# Nanobody edits at the surface of the UPF0125 protein BWZ07_01872

The target was the UPF0125 protein BWZ07_01872 from Pseudomonadota, or possibly one domain of it. Its site comprised helical segments, the adjoining loops and a small part of a strand.

Target sequence: MSDSRNLQVEVVYALPDRVWRVPLVLASGSTVGDAVAASGLLDRLEDLANKPLDCGVFSQACSLNRVLQDGDRVEIYRPLLCDPKEVRRERAKR

Starting nanobody (VHH, 113 residues): DVQLQASGGGSVQAGGSLRLSCVASQNVDSLPFIGWYRQVPGSQRERVALISNTIIQYAGSVEGRFTISRDNAKNSIYLQMNNLKPEDSAVYYCRAFKNRSYWGQGTQVTVSS

The two are predicted to dock like this:
């Protein structure tokens, strides 16, 4: 009997008017962080990458170190976008 | 915050090799991922290579020629660049992701034909 050594997972980032969905094939043992990285969303969505990232699997918050299971849907939560004071502090700390 | 210091750029003839280094202020094995990006003036930064505890990825244009590695004892990652081509000329940046992105300063790579 052969077992799949690869996981099929999906990374999702949703806004009220737009959704990114990225299906991925990852090696067994991959983490939530690996899925987020492999999705390329942090490269495509610079504002998302410049704020603290919160993620979950099936609507349950989790760390980036959580090991994935086949069929997992990694959900990137929407960051707070309307705090100019917080944005200025992050840039100043560079 | 993660501080990153990239080095190892320079000028080389096509077909040559260079090795880039990036030293992080934190243990690189504790980061979800870290990698190399490059930018030609007037273009967006593009991912070149990425490494985590589990995955390594390369851009298709560099696959087979570039190798990313890390040395956890030195809090460093490296990019070995072989068979360099003029189109590899760019400013190279290291990027670490902890809970957000942190970028190092760039190091210039120039490949002459």
């Amino acid at each position: 009997m052969s077992d799949s050594r690869n996981l099929q997972v999906e990374v999702v980032y949703a806004l009220p008017d737009r959704v990114w969905r990225v299906p991925l094939v990852l090696a067994s043992g991959s983490t939530v962080g690996d899925a987020v990285a492999a999705s390329g969303l942090l490269d495509r969505l610079e504002d998302l990458a410049n704020k603290p990232l919160d993620c979950g699997v099936f609507s349950q918050a989790c760390s980036l170190n959580r090991v994935l299971q086949d069929g997992d849907r990694v959900e990137i939560y929407r960051p707070l976008l309307c705090d100019p004071k917080e944005v200025r502090r992050e840039r100043a700390k560079r | 915050d993660v501080q990153l210091q990239a080095s190892g750029g320079g000028s080389v003839q096509a077909g040559g090799s260079l090795r880039l280094s990036c030293v992080a202020s934190q243990n690189v094995d504790s980061l979800p991922f870290i990698g190399w990006y490059r930018q030609v003036p007037g273009s967006q930064r593009e991912r070149v290579a990425l490494i985590s505890n589990t995955i390594i990825q390369y851009a298709g244009s560099v696959e087979g020629r570039f190798t990313i590695s890390r040395d956890n004892a030195k809090n460093s990652i490296y990019l070995q660049m072989n068979n360099l081509k003029p189109e590899d000329s760019a400013v190279y940046y290291c990027r670490a992701f902890k809970n957000r992105s942190y970028w190092g300063q760039g190091t210039q790579v120039t490949v002459s034909s």

None of these binders was made or assayed, and all structures and binding effects were computed. Nanobody residues were numbered sequentially, without an antibody scheme. Each design was built on, and compared with, the best so far, called the template.

In the starting model, the binder's CDR2 lay along target S30, D34 and A38. Binder P32, F33 and F97 covered a hydrophobic patch formed by target A37, L42, L53 and L64. Binder Y37, R47 and R95 surrounded target D43, and CDR3 hydrogen-bonded to the backbone of target A49, N50 and L53.

## The leucine patch and the CDR2 loop

The first design carried F97L in CDR3, and the modelled interface was essentially unchanged. Leucine met target L42, L53 and L64 just as phenylalanine had, suggesting that this patch did not require an aromatic ring. The starting sequence remained the template.

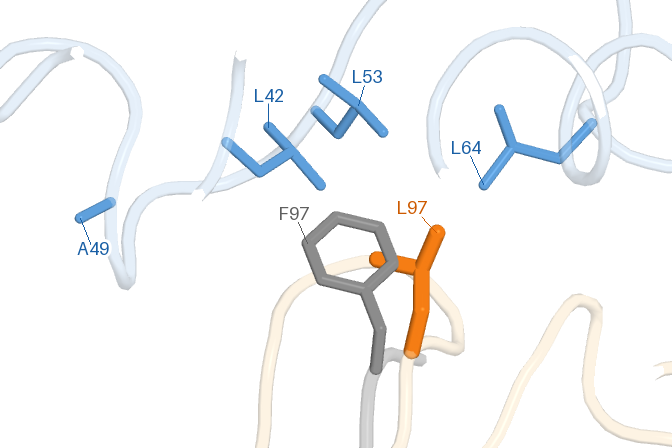
F97L is shown with target L42, A49, L53 and L64, with the old side chain in gray, the new one in orange and target residues in blue. Dashes in these pictures mark polar contacts in a single prediction; the discussion ignores those that don't recur across predictions.

With S52G, N53S and I55V together in CDR2, the modelled interface improved. Glycine gave up the hydrogen bond from binder S52 to target D34. However, position 53, previously without a stable contact, now bonded to D34 through both backbone and side chain, while V55 stayed against it. Binder T54 added a bond to target S30 and a backbone bond to D34. The loop may have settled more closely around the aspartate, although no single edit could be credited. This design became the template.

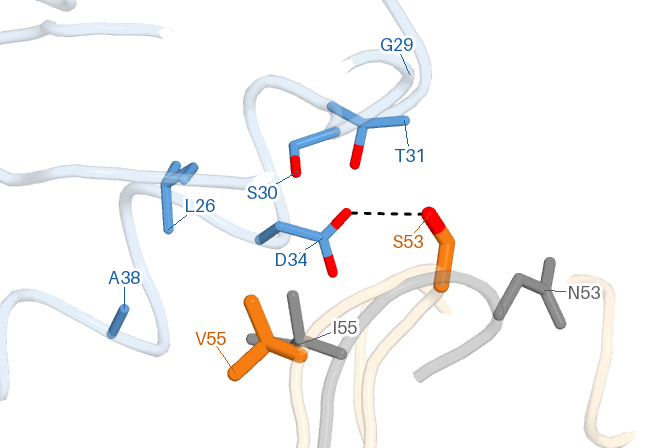
I55V and N53S are shown near target S30, T31, D34 and A38.

The pair T54N and Q57Y was expected to give a weaker binder. Asparagine reached the backbone of target G29 but lost the threonine's side-chain hydrogen bonds to target S30 and D34. Tyrosine did not keep the glutamine's contact with target A38. Either loss could have contributed, and neither edit was retained.

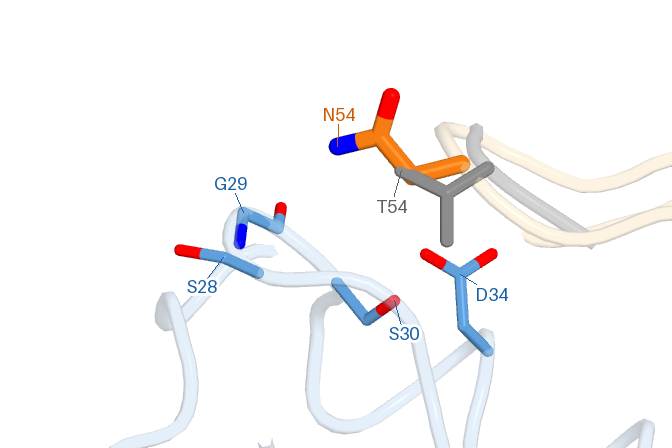
T54N is shown with target S28, G29, S30 and D34.

T54D alone also made the modelled interface deteriorate. Aspartate kept the backbone bond to target D34 and touched target G29, but lost the contact with target S30 and both side-chain bonds. Placing one carboxylate beside another was probably unfavorable as well. T54 was kept.

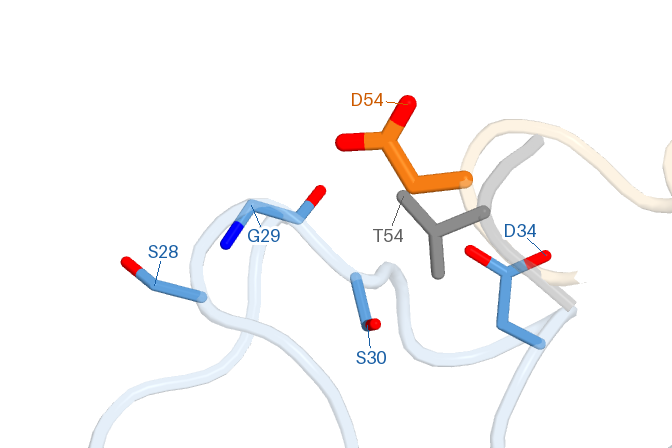
T54D is shown with target S28, G29, S30 and D34.

## CDR2 and the CDR3 contacts

A design combining G52T, N99Y and S101D was expected to be a much weaker binder, and it could not be placed reliably on the target. In the template, binder G52 had only grazed target D34, while N99 and S101 had paired with the backbone of target L53 and A49. Added bulk or charge might have disturbed either region, but the cause could not be assigned. The template stood.

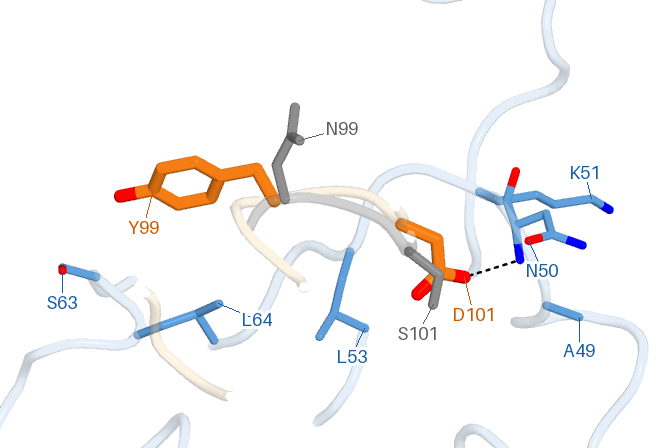
N99Y and S101D are shown near target A49, N50, K51 and L53.

F97L, repeated on the current template, again made no appreciable difference to predicted binding. Leucine preserved the contacts with target L42, L53 and L64. Elsewhere, binder R95, R100 and W103 gained contacts with target A49, K51 and N50, respectively, while binder T54 lost its backbone bond to target D34. The edit was not carried forward.

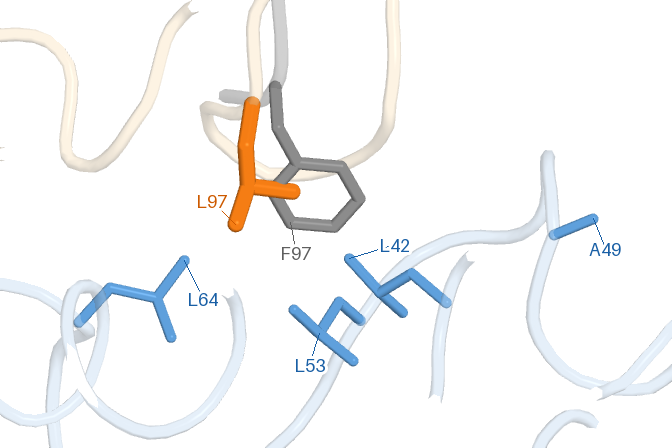
F97L is shown against target L42, A49, L53 and L64.

When V55R accompanied F97L, the modelled interface deteriorated sharply. Arginine left target D34 for target L26, and L97 no longer reached target L42. Binder L50 and Q57 lost target A37 and A38, and T54 lost its backbone bond, despite new bonds from binder R95 and W103. Because F97L alone had been neutral on this template, V55R was the likely cause, perhaps because its long side chain displaced CDR2. Both edits were discarded.

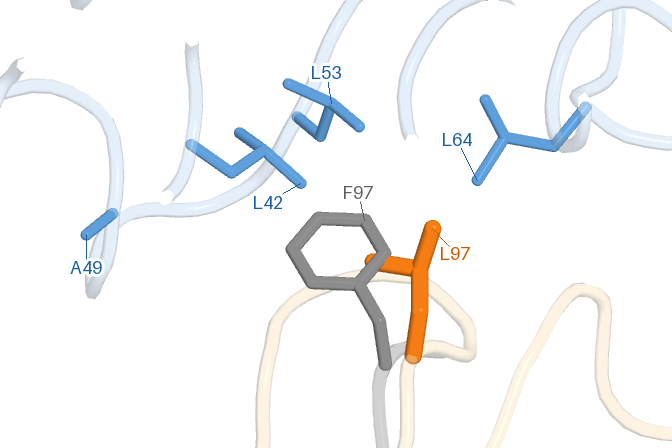
The F97L edit of this pair is shown with target L42, A49, L53 and L64.

S53Y left predicted binding about level. Tyrosine exchanged the serine's side-chain bond to target D34 for contact with target T31, and the backbone bond to D34 persisted. The position evidently had room for a large residue, but the template kept serine.

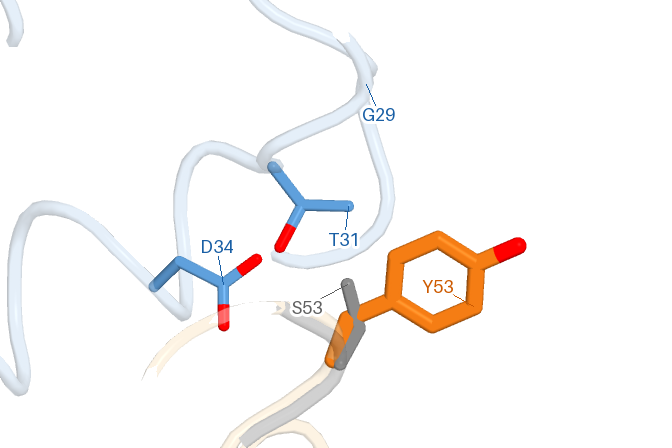
S53Y is shown with target G29, T31 and D34.

## CDR1 and the neighboring loops

P32A with S53N was expected to yield a stronger binder. Alanine touched target L64 as proline had. The restored asparagine, which had lacked stable contacts in the starting design, now bonded to the backbone of target G29 and rested against target T31. It kept the backbone bond to target D34, though not the serine's side-chain bond. The edits were not separated, so the gain belonged to the pair, and both entered the template.

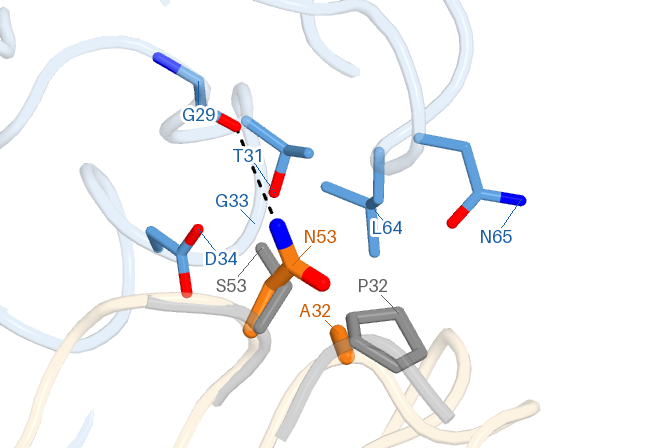
S53N and P32A are shown near target G29, T31, D34 and L64.

G52R caused a large deterioration of the modelled interface, leaving no dependable binding arrangement. Although arginine might have complemented nearby target D34, it replaced a residue with no side chain. The loop probably lacked space for it or relied on glycine's backbone flexibility. G52 was retained.

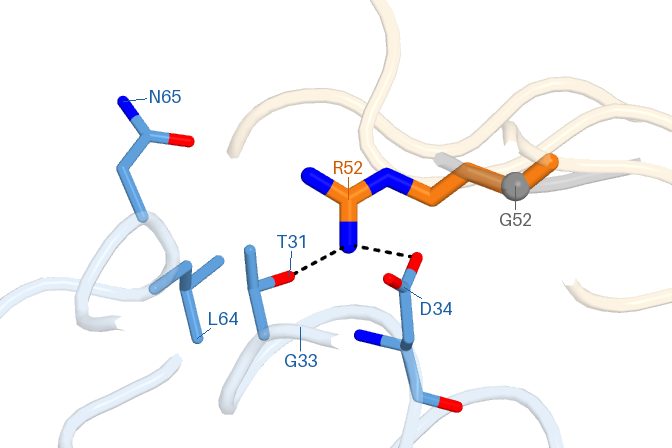
G52R is shown near target T31, G33, D34 and L64.

The design with F97L and S101A was expected to bind more weakly. L97 still met target L42, L53 and L64, whereas A101 touched target A49 without the serine's backbone hydrogen bond. That loss was the more plausible explanation, given the earlier neutrality of F97L, but S101A was never examined alone. Neither edit was adopted.

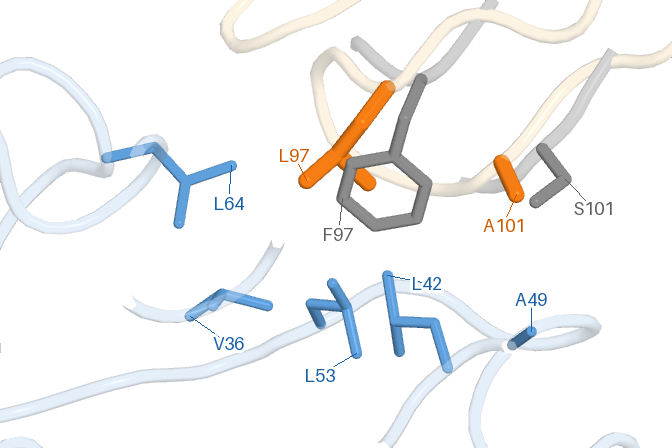
F97L and S101A are shown with target L42, A49, L53 and L64.

With F33H in CDR1, the modelled interface deteriorated. Histidine retained target A37 but lost target L42, and binder N53 and V55 lost contact with target T31 and A38. A smaller, more polar ring apparently suited this hydrophobic surface less well, and F33 stayed.

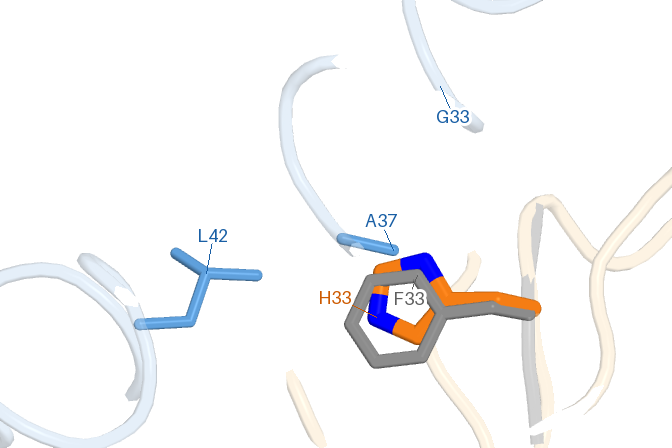
F33H is shown with target G33, A37 and L42.

Together, A32R, L50D and K98M produced a far weaker predicted binder, with no trustworthy docked position. Binder A32 and L50 had contacted target L64 and A37, while binder K98 had only skirted L64. Introducing charges at these nonpolar contacts was a plausible cause, although the individual effects were unresolved. The template was unchanged.

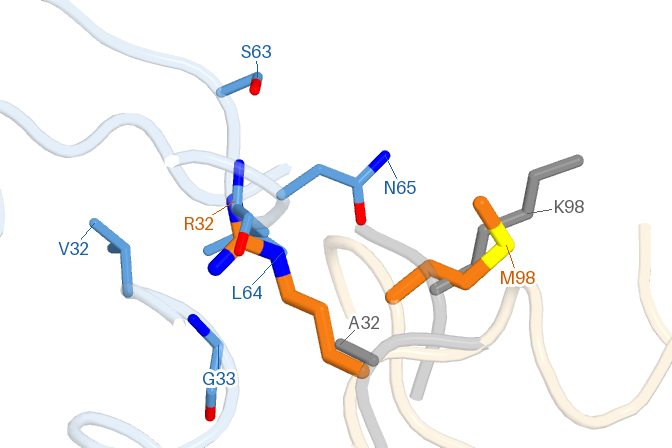
A32R and K98M, laid onto the earlier design's pose, are shown near target G33, S63, L64 and N65.

N53V with V55A was also expected to weaken binding. V53 kept the contact with target T31 and the backbone bond to target D34, but lost the bond to target G29. A55 stayed against D34 and gained a backbone bond to it, yet no longer reached target A38. Either loss may have mattered, and the pair was set aside.

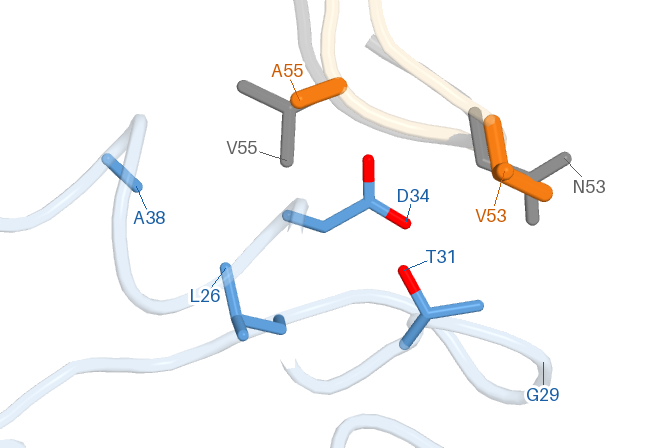
N53V and V55A are shown with target G29, T31, D34 and A38.

A32M made the modelled interface deteriorate. Methionine extended beyond target L64 to target G33, V36 and L53, and binder R95 gained a bond to the backbone of target L42. However, binder N53 lost target G29 and T31, and binder V55 lost target A38. The larger side chain seemed to gain local contact at the expense of CDR2, so alanine was kept.

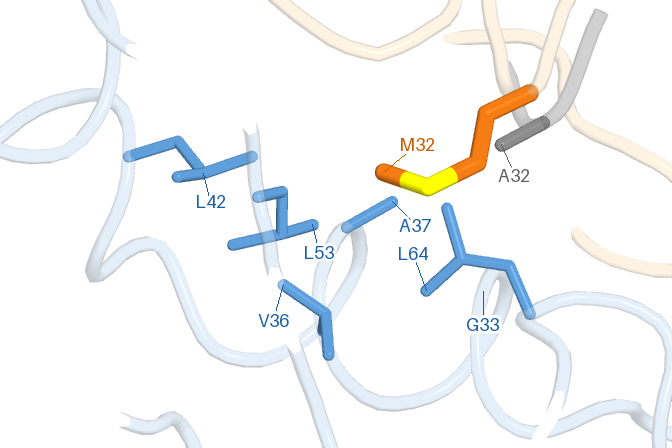
A32M is shown with target G33, V36, L53 and L64.

T54V with V55I had little net effect on predicted binding. V54 lacked the threonine's side-chain hydrogen bonds but lay against target G29 and S30 and kept the backbone bond to target D34. I55 covered target D34 and A38, as valine had. Binder N53 lost its bond to G29, while binder R95, R100 and S101 gained contacts. Compared with asparagine and aspartate, this suggested that a compact, branched shape at position 54 might matter more than the hydroxyl. The template was retained.

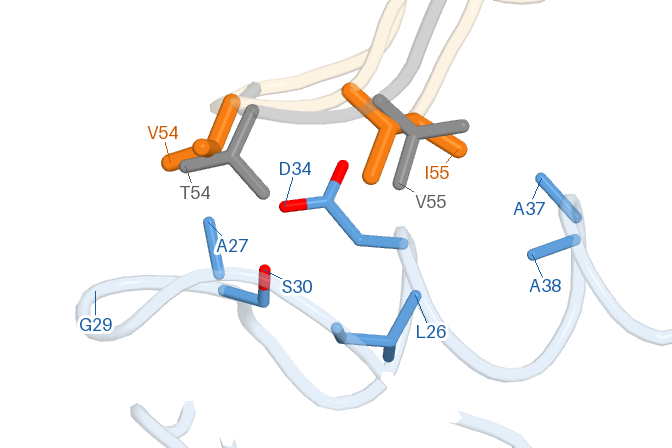
T54V and V55I are shown with target G29, S30, D34 and A38.

The modelled interface improved with I34A in the binder's CDR1. Neither isoleucine nor alanine made a stable target contact, and the only gain was between binder N99 and target P52. The contacts did not readily explain the result, which may have reflected altered packing within the nanobody. The edit was adopted.

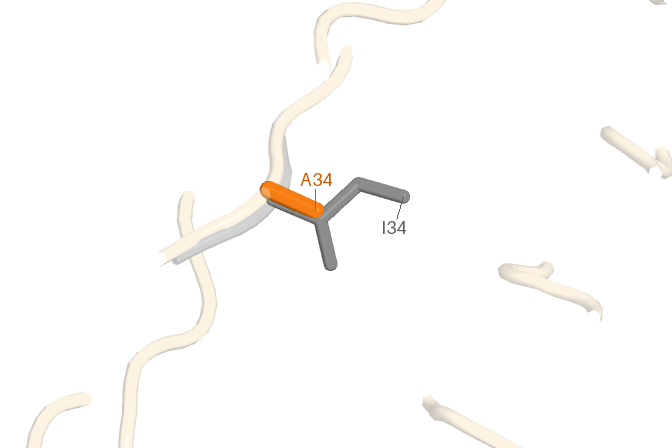
I34A is shown with no target residue close enough to be drawn.

## The assembled interface

The I34A design was the best overall. It differed from the start by P32A, I34A, S52G and I55V, with position 53 having returned to asparagine. It was expected to be a much stronger binder than the starting nanobody, although its modelled interface carried only moderate confidence.

Final nanobody sequence: DVQLQASGGGSVQAGGSLRLSCVASQNVDSLAFAGWYRQVPGSQRERVALIGNTVIQYAGSVEGRFTISRDNAKNSIYLQMNNLKPEDSAVYYCRAFKNRSYWGQGTQVTVSS

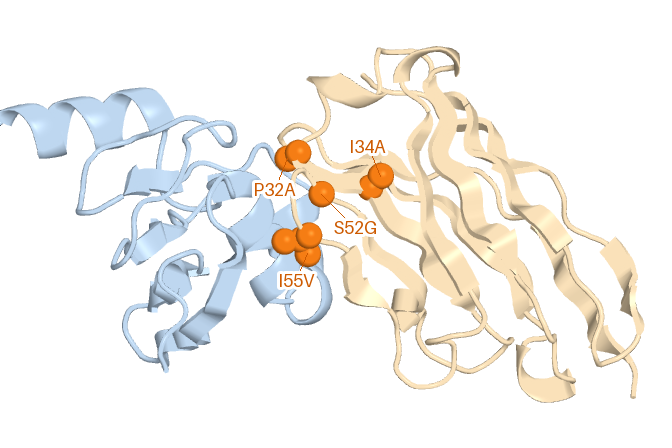
The final complex is shown with the target in pale blue, the binder in pale orange and the side chains that differ from the start as orange spheres.

The predictions favored a compact CDR2 wrapped around target D34. This meant glycine at binder position 52, a backbone bond from position 53, and branched residues at 54 and 55, with the latter reaching target A38. Asparagine at 53 added a bond to target G29, though that position tolerated varied side chains. Over the hydrophobic patch, they favored phenylalanine at binder 33, phenylalanine or leucine at 97, and alanine at 32, along with alanine away from the target at 34.

Binder Y37, R47 and R95 supplied a hydrogen bond and salt bridges to target D43 but were never varied. The favored designs also kept binder L50 against target A37, and binder N99, R100 and S101 along the backbone of target A49, N50 and L53. The predictions disfavored arginine at binder 52 or 55, aspartate at 54, histidine at 33 and bulk at 32, even where a larger side chain touched more of the target.